How can an antibody grip a surface where charged side chains, oily methionines and exposed backbone lie side by side? That is the chemical problem at this helix-and-loop site on a bacterial DUF1871 domain-containing protein.

The target sequence: MANVEAVQAILRRWDPMDLAPGEFAPADEYDSYAPQIVSLVAQGCSVEQIFDHLQRLRSGMVCMRENPKHDKEIAGEIIATLRGDLGMDFNPSVSQ

The starting antibody Fv: VH: EVQLVESGGGLVQPKGSLKLSCAASGFNFSNYTMNWVRQAPGKGLEWVARINNELYSYVTYYADSVKDRFTISRDDSQSMLYLQMNNLKTEDTAMYYCVRNWNGYWGQGTSVTVSS VL: DIQMTQSPASLSASVGETVTITCRASGNVRRFLAWFQQKQGKSPQLLVYNVNKLDDGVPSRFSGSGSGTQYSLKINSLQPEDFGSYYCQHESYVSLTFGGGTKLEIK

The two are predicted to dock like this:
């Protein structure tokens, strides 16, 4: 729950559809994507694998522009947040 | 660079069939939702069909005007998008474009003429 | 289903003039509205996305605006390269919907 909530907060800042959750869309617009991302990190996915997942998610949304620099920054933040918070057995080579 | 190259257009009689292809390069094709859009001579743009990526289970959507006659499909291993067009009608005459979402990437089109 | 009603269908203008093209949506488009330019014999090119954001490389004389069901593309100080056809476009999770187009011709 805390890990899911932490990722939900990050995804609200990700905002790939440029909706400003809480203004042009419900505040929870992206919240349902968080549990799978937590699971991928728990499975040992790298920053690059999380970045690829964000690009795959974006493609099924209404995104009028791609933003790979922002997606990479968000993927890095997700990994850093979950590895600092979890004490779980993540793959340490991902921290490159 | 992103490239989308359509092929398979031509002249066909009503009730005939054609299969269009779009060869994609310069990006990871399997990550992207793909669309077909058409433009009849001297007319505006009309969306035809959409196919999502694997994460969204390759779900397909069709314009009402082509539903049950056209089938969109993809082969991610070969970076190919397809449009199978059956029971063609004269109103299907158009330039057909392959479009990668986010709509900034269009092929040059392939021309389809349906005429007796 | 969202329908996009674009006006005018055609427009004649001189270099240096300012023109406005409008698009009315039949329902809520949630800022998923874009404008495309198409030159004769070419594929469409994105100009404006998310109502009012210019695509990279698009001159600042282009601007998009609108809210609710009414949207506009404004072209200040027309240049020779601006003549062609313009389309508004809405995107949903399911489909793309285009306006009927506006042919902008040199007077």
């Amino acid at each position: 729950m805390a890990n899911v909530e932490a990722v939900q907060a990050i995804l609200r800042r990700w905002d790939p559809m440029d909706l400003a959750p809480g203004e042009f869309a419900p505040a929870d617009e992206y919240d349902s994507y968080a549990p799978q991302i937590v699971s991928l990190v728990a499975q040992g996915c790298s920053v690059e694998q999380i970045f690829d997942h964000l690009q795959r998610l974006r493609s099924g949304m209404v995104c009028m522009r791609e933003n790979p620099k922002h997606d990479k920054e968000i993927a890095g933040e997700i990994i850093a947040t979950l590895r600092g918070d979890l004490g779980m057995d993540f793959n340490p080579s991902v921290s490159q | 660079e992103v490239q989308l190259v359509e092929s398979g257009g031509g002249l066909v009689q009503p009730k005939g069939s054609l299969k269009l292809s779009c060869a994609a390069s310069g990006f990871n094709f399997s990550n992207y939702t793909m669309n077909w859009v058409r433009q009849a001579p001297g007319k505006g743009l009309e969306w035809v069909a959409r196919i999502n990526n694997e994460l969204y289970s390759y779900v397909t959507y069709y314009a009402d005007s082509v539903k049950d006659r056209f089938t969109i499909s993809r082969d991610d291993s070969q970076s190919m998008l397809y449009l199978q067009m059956n029971n063609l009608k004269t109103e299907d005459t158009a330039m057909y474009y392959c479009v990668r979402n986010w709509n900034g990437y269009w092929g040059q089109g392939t021309s389809v003429t349906v005429s007796s | 289903d969202i329908q996009m009603t674009q006006s005018p269908a055609s427009l004649s203008a001189s270099v240096g003039e300012t023109v406005t093209i409008t698009c009315r949506a039949s329902g809520n488009v949630r800022r998923f509205l874009a404008w495309f330019q198409q030159k004769q014999g070419k594929s469409p090119q994105l100009l404006v996305y998310n109502v009012n954001k210019l695509d990279d490389g698009v001159p600042s004389r282009f601007s998009g605006s609108g809210s609710g069901t009414q949207y506009s593309l404004k072209i200040n100080s027309l240049q020779p390269e601006d003549f062609g056809s313009y389309y508004c476009q809405h995107e949903s999770y399911v489909s793309l919907t285009f306006g009927g187009g506006t042919k902008l011709e040199i007077k």

All structures and outcomes here are computed, and none is measured in an assay. Numbering runs sequentially along each chain rather than by an antibody scheme. Antibody residues are marked heavy or light, and the rest belong to the target. Each design is made from, and compared with, the running best.

Q: What does heavy Y105N do in CDR-H3?

A: It is expected to leave affinity about the same. The tyrosine only grazes E66, and the asparagine makes no lasting contact, so there seems little to lose. The starting design remains the running best.

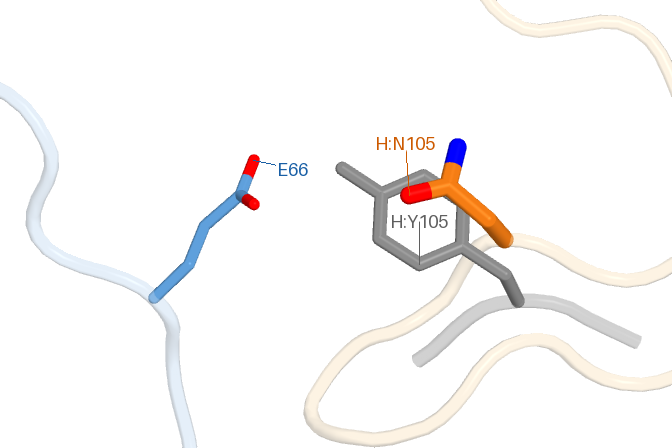
Heavy Y105N is shown with target E66, with the old side chain gray, the new one orange and the target blue. Throughout, dashed lines are the polar contacts of just the one model drawn; the text counts only contacts that most of the models share.

Q: What about its neighbor, heavy G104D?

A: This swap is expected to enhance affinity and is carried forward. The glycine has no steady partner, while the aspartate sits near E66, a like charge that should repel it. Heavy W102 gains contact with S59, but it also does so with heavy Y105N. These contacts do not explain the gain.

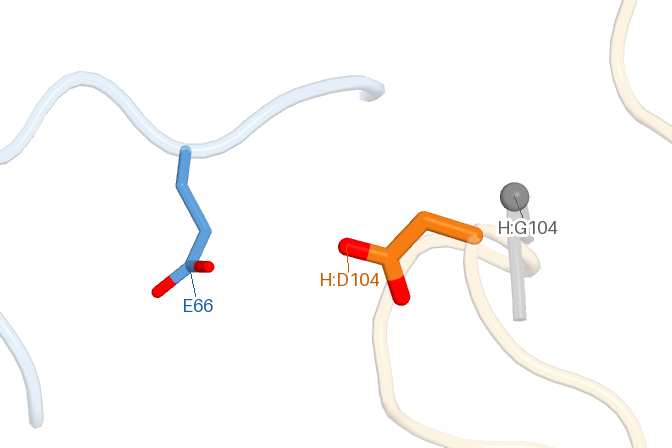
Heavy G104D is shown with target E66.

Q: How does heavy Y56W fare together with light R31W, K53Y and L54I?

A: The set is expected to reduce affinity greatly and is dropped. In the running best, heavy Y56 lies against L57 and G60, light R31 and K53 form salt bridges with D18, and light L54 has no partner. The new complex cannot be modelled reliably, so its contacts are unknown. Removing the positive charges beside D18 may hurt, but no swap is isolated.

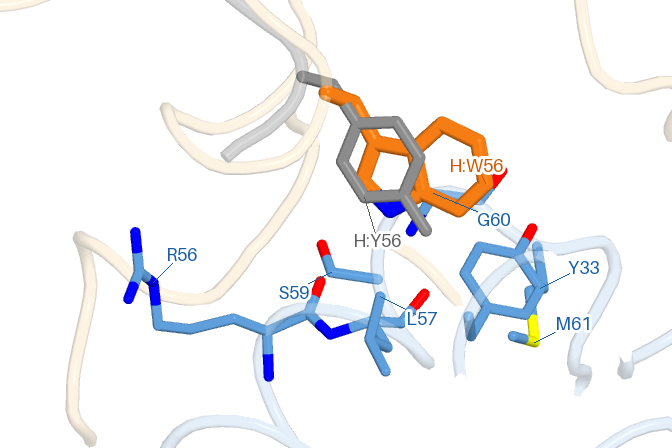
Heavy Y56W, with the variant laid onto the earlier pose, is shown with target R56, L57, G60 and M61.

Q: What happens with heavy Y56G in CDR-H2?

A: A large reduction in affinity is expected, and the running best stands. The tyrosine covers L57 and G60 and hydrogen-bonds to the L57 backbone. Glycine does neither, probably leaving this end of the helix bare.

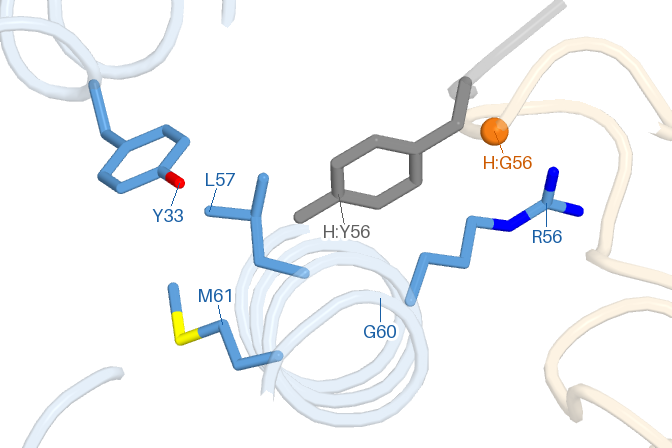
Heavy Y56G is shown with target L57, G60 and M61.

Q: And with heavy Y56F?

A: The model expects enhanced affinity, making this the running best. Phenylalanine gives up the hydrogen bond but still rests on L57 and G60. In CDR-H1, heavy N28 gains a hydrogen bond to D52, and heavy N31 and Y32 bond to Q55. Set beside the glycine result, this suggests that the ring matters and the hydroxyl is dispensable.

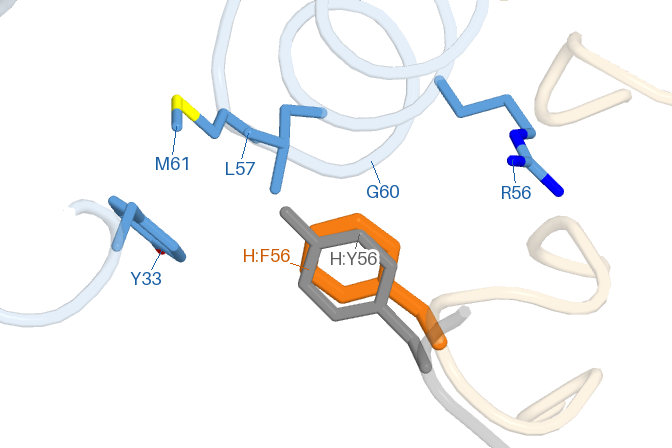
Heavy Y56F is shown with target L57, G60 and M61.

Q: What does heavy N52S do in the same loop?

A: It is expected to reduce affinity and is not kept. The asparagine hydrogen-bonds to the backbone of G60, whereas serine, probably too short, finds no stable contact. Light N50 also loses touch with D18.

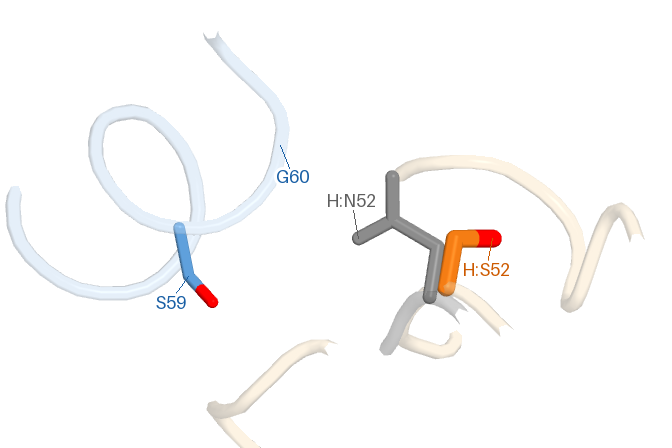
Heavy N52S is shown with target S59 and G60.

Q: How does light Y93M fare in CDR-L3?

A: Expected affinity hardly moves, so the running best stays. Tyrosine lies against M61 and V62, while methionine meets only V62. A flexible nonpolar side chain seems an adequate substitute here.

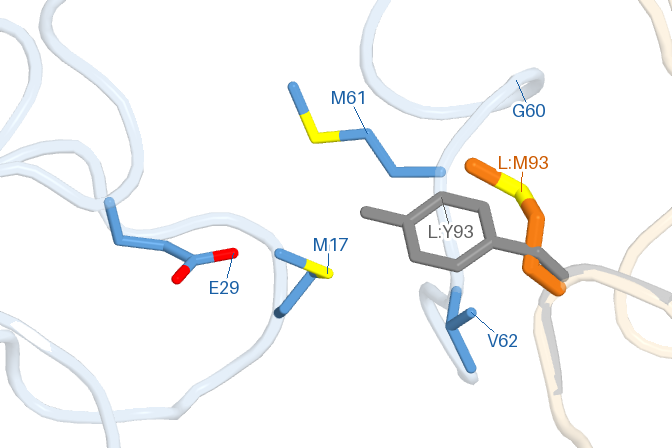
Light Y93M is shown with target M61 and V62.

Q: What follows from heavy N31S in CDR-H1?

A: Reduced affinity is expected, and the swap is dropped. Asparagine hydrogen-bonds to D52 and Q55 and leans on R56. Serine keeps the R56 contact and bonds to S59 through its own backbone, but reaches neither D52 nor Q55. Heavy Y32 also leaves Q55. Thinner coverage of this helix is a plausible cause.

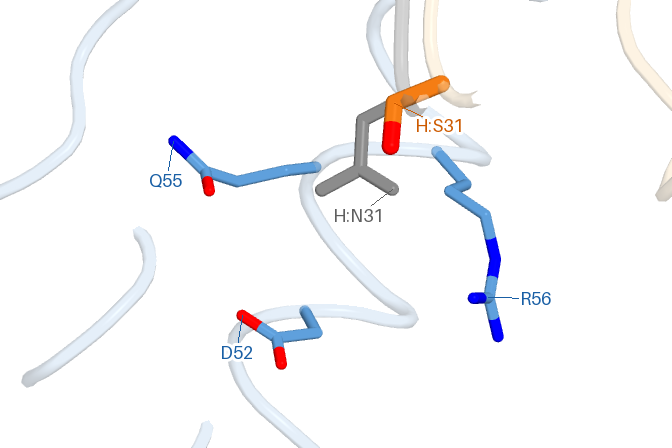
Heavy N31S is shown with target D52, Q55 and R56.

Q: What comes of heavy N31T, L55F and R100H with light Y49E?

A: Together they are expected to reduce affinity sharply, so none is kept. Heavy T31 loses the bonds to D52 and Q55, and heavy H100 loses the salt bridge to E66. Heavy F55 meets H53, R56 and L57 just as leucine does. In the framework, light E49 stays against M64 and trades packing with R65 for a salt bridge. The lost polar contacts may be responsible, though the blame cannot be divided.

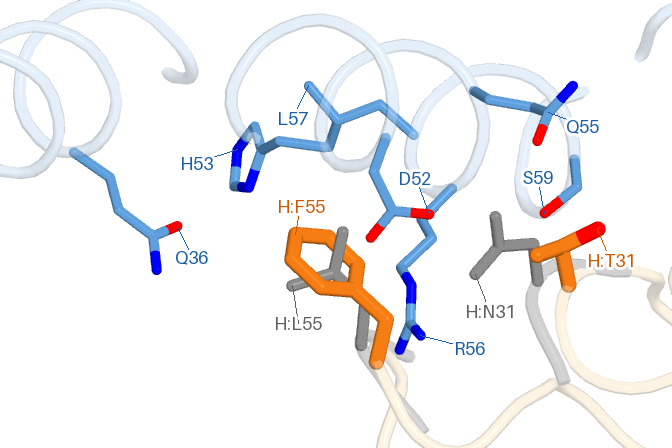
Heavy L55F and N31T are shown with target D52, H53, Q55, R56 and L57.

Q: What about heavy T33I with light L33F, A34N and D56L?

A: This design is expected to reduce affinity and is set aside. Heavy I33 touches G60 but lacks the threonine's hydrogen bonds with S59. Light positions 33 and 34 both lose touch with M64, and light L56 cannot keep the aspartate's salt bridge to R65. Any of these losses could contribute.

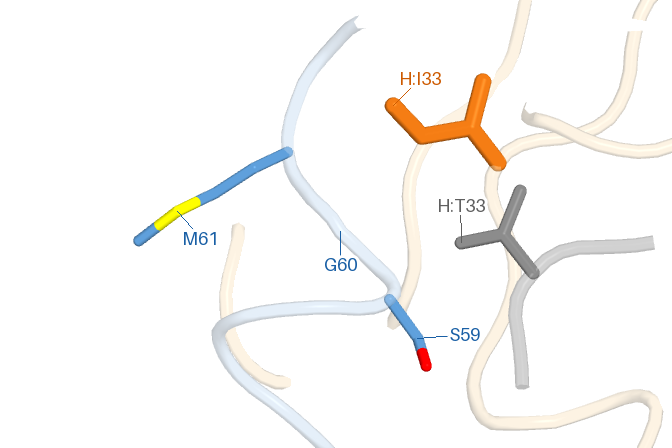
Heavy T33I is shown with target S59, G60 and M61.

Q: What does light E91F do in CDR-L3?

A: No clear change in affinity is expected, and the running best holds. Glutamate touches V62, and the ring reaches M64 as well. Heavy N101 and W102 gain contacts, while heavy N28 and Y32 lose theirs with D52 and Q55. The gains and losses may simply cancel.

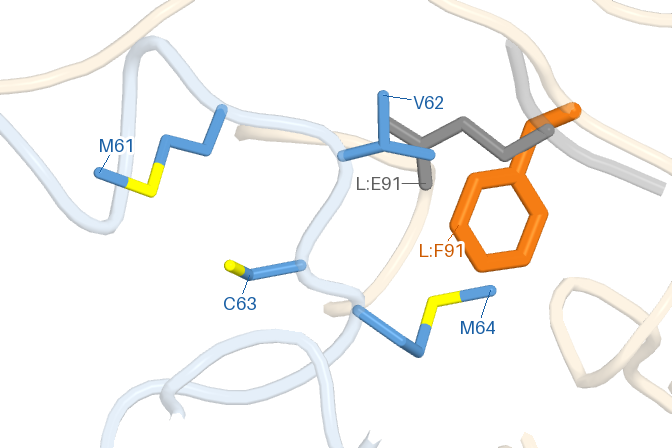
Light E91F is shown with target V62 and M64.

Q: How does heavy N101L fare in CDR-H3?

A: The swap is expected to reduce affinity and goes no further. Leucine is similar in size to asparagine but cannot hydrogen-bond to the S59 backbone, and it finds no other partner. Heavy N52 also loses its bond to G60. This stretch of backbone appears to need polar partners.

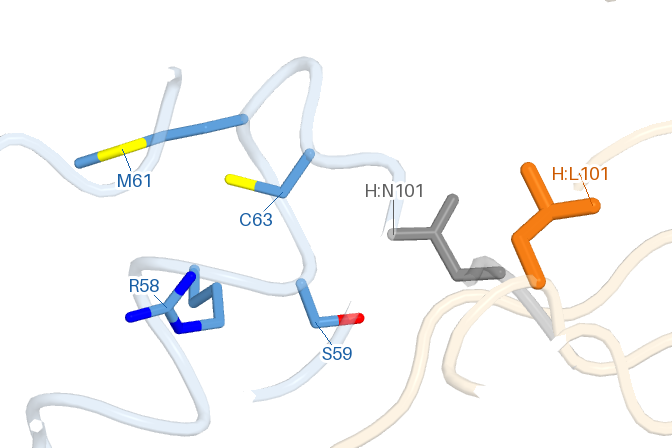
Heavy N101L is shown with target R58, S59, M61 and C63.

Q: What results from heavy N31I, N53G and W102Y with light Y49N?

A: Expected affinity is greatly reduced, and the running best is retained. Heavy I31 touches R56 and S59 but no longer bonds to D52 or Q55. Heavy G53 forfeits a hydrogen bond to the R56 backbone, and light N49 keeps M64 but loses R65. Heavy Y102 preserves the tryptophan's footprint and adds a bond to S59. The other swaps therefore look likelier culprits, although none is tested alone.

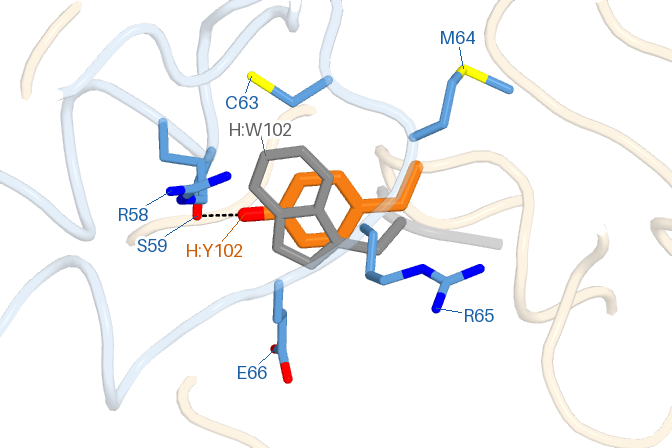
Heavy W102Y is shown with target R58, S59, C63, M64, R65 and E66.

Q: What does light D55T do in CDR-L2?

A: It is expected to reduce affinity and is discarded. Aspartate lies against R65 and forms a salt bridge with it, while neutral threonine makes no steady contact. The hydrogen bonds from heavy Y32 to Q55 and heavy N52 to G60 also go. The charge pair probably helps anchor the antibody.

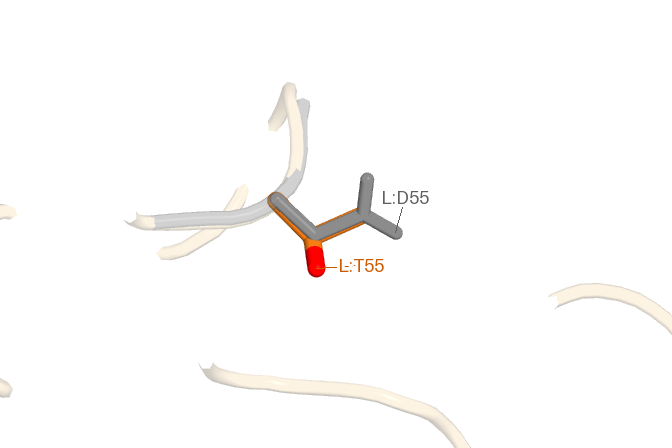
Light D55T is shown with the old binder laid onto the new pose and no target residue close enough to draw.

Q: What comes of heavy N31F, T33V, W102T and N103G together?

A: They are expected to enhance affinity, and all are carried forward. Heavy F31 replaces hydrogen bonds with packing across D52, Q55 and R56. Heavy V33 loses the threonine's side-chain bond but keeps its backbone bond to S59. Heavy T102 shrinks the tryptophan's broad footprint to M64 alone, which heavy G103 now brushes. Heavy N101 gains a bond to S59, and heavy N52 settles against G60. A slimmer CDR-H3 may let the surfaces fit differently, but no single swap can take the credit.

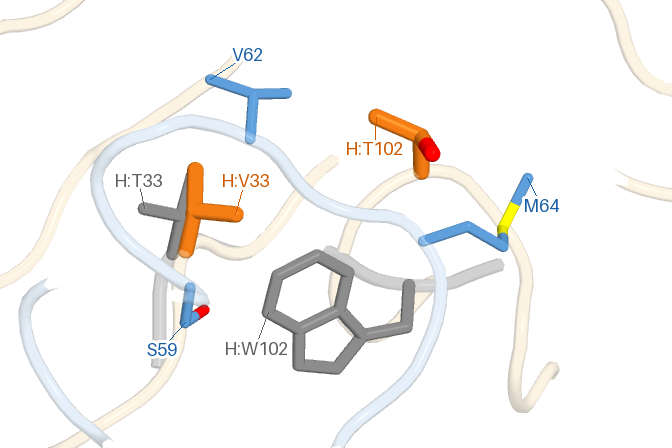
Heavy W102T and T33V, with the old binder laid onto the new pose, are shown with target S59, V62 and M64.

That design is the best overall, with greatly enhanced expected affinity over the start and a confidently modelled interface. It carries heavy N31F, T33V, Y56F, W102T, N103G and G104D, and heavy D104 now forms a salt bridge with R65.

The final sequences: VH: EVQLVESGGGLVQPKGSLKLSCAASGFNFSFYVMNWVRQAPGKGLEWVARINNELFSYVTYYADSVKDRFTISRDDSQSMLYLQMNNLKTEDTAMYYCVRNTGDYWGQGTSVTVSS VL: DIQMTQSPASLSASVGETVTITCRASGNVRRFLAWFQQKQGKSPQLLVYNVNKLDDGVPSRFSGSGSGTQYSLKINSLQPEDFGSYYCQHESYVSLTFGGGTKLEIK

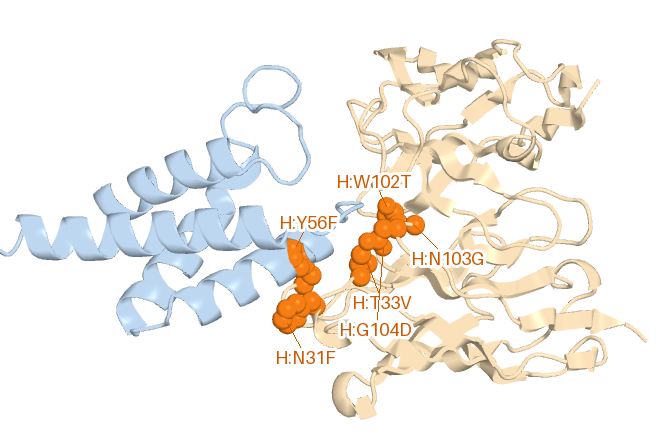
The whole final complex is shown with the target pale blue, the binder pale orange and the changed side chains as orange spheres.

Q: What does this target want from a binder?

A: The predictions favor a ring at heavy 56 over L57 and G60, with phenylalanine preferred to tyrosine. They favor asparagines at heavy 52 and 101, which can hydrogen-bond around S59 and G60, and a side chain at heavy 31 that spans D52, Q55 and R56. An acid at light 55 suits R65, and aspartate is preferred to glycine at heavy 104.

With less direct evidence, the models support a nonpolar surround for M64, asparagine at heavy 53, and positive charges at heavy 100 facing E66 and light 31 and 53 facing D18. Heavy 105 and light 91 and 93 tolerate the swaps tried, and heavy 102 need not be bulky in the final setting. The predictions argue against stripping the ring from heavy 56, putting serine at heavy 31 or 52, making heavy 101 oily, or neutralizing light 55.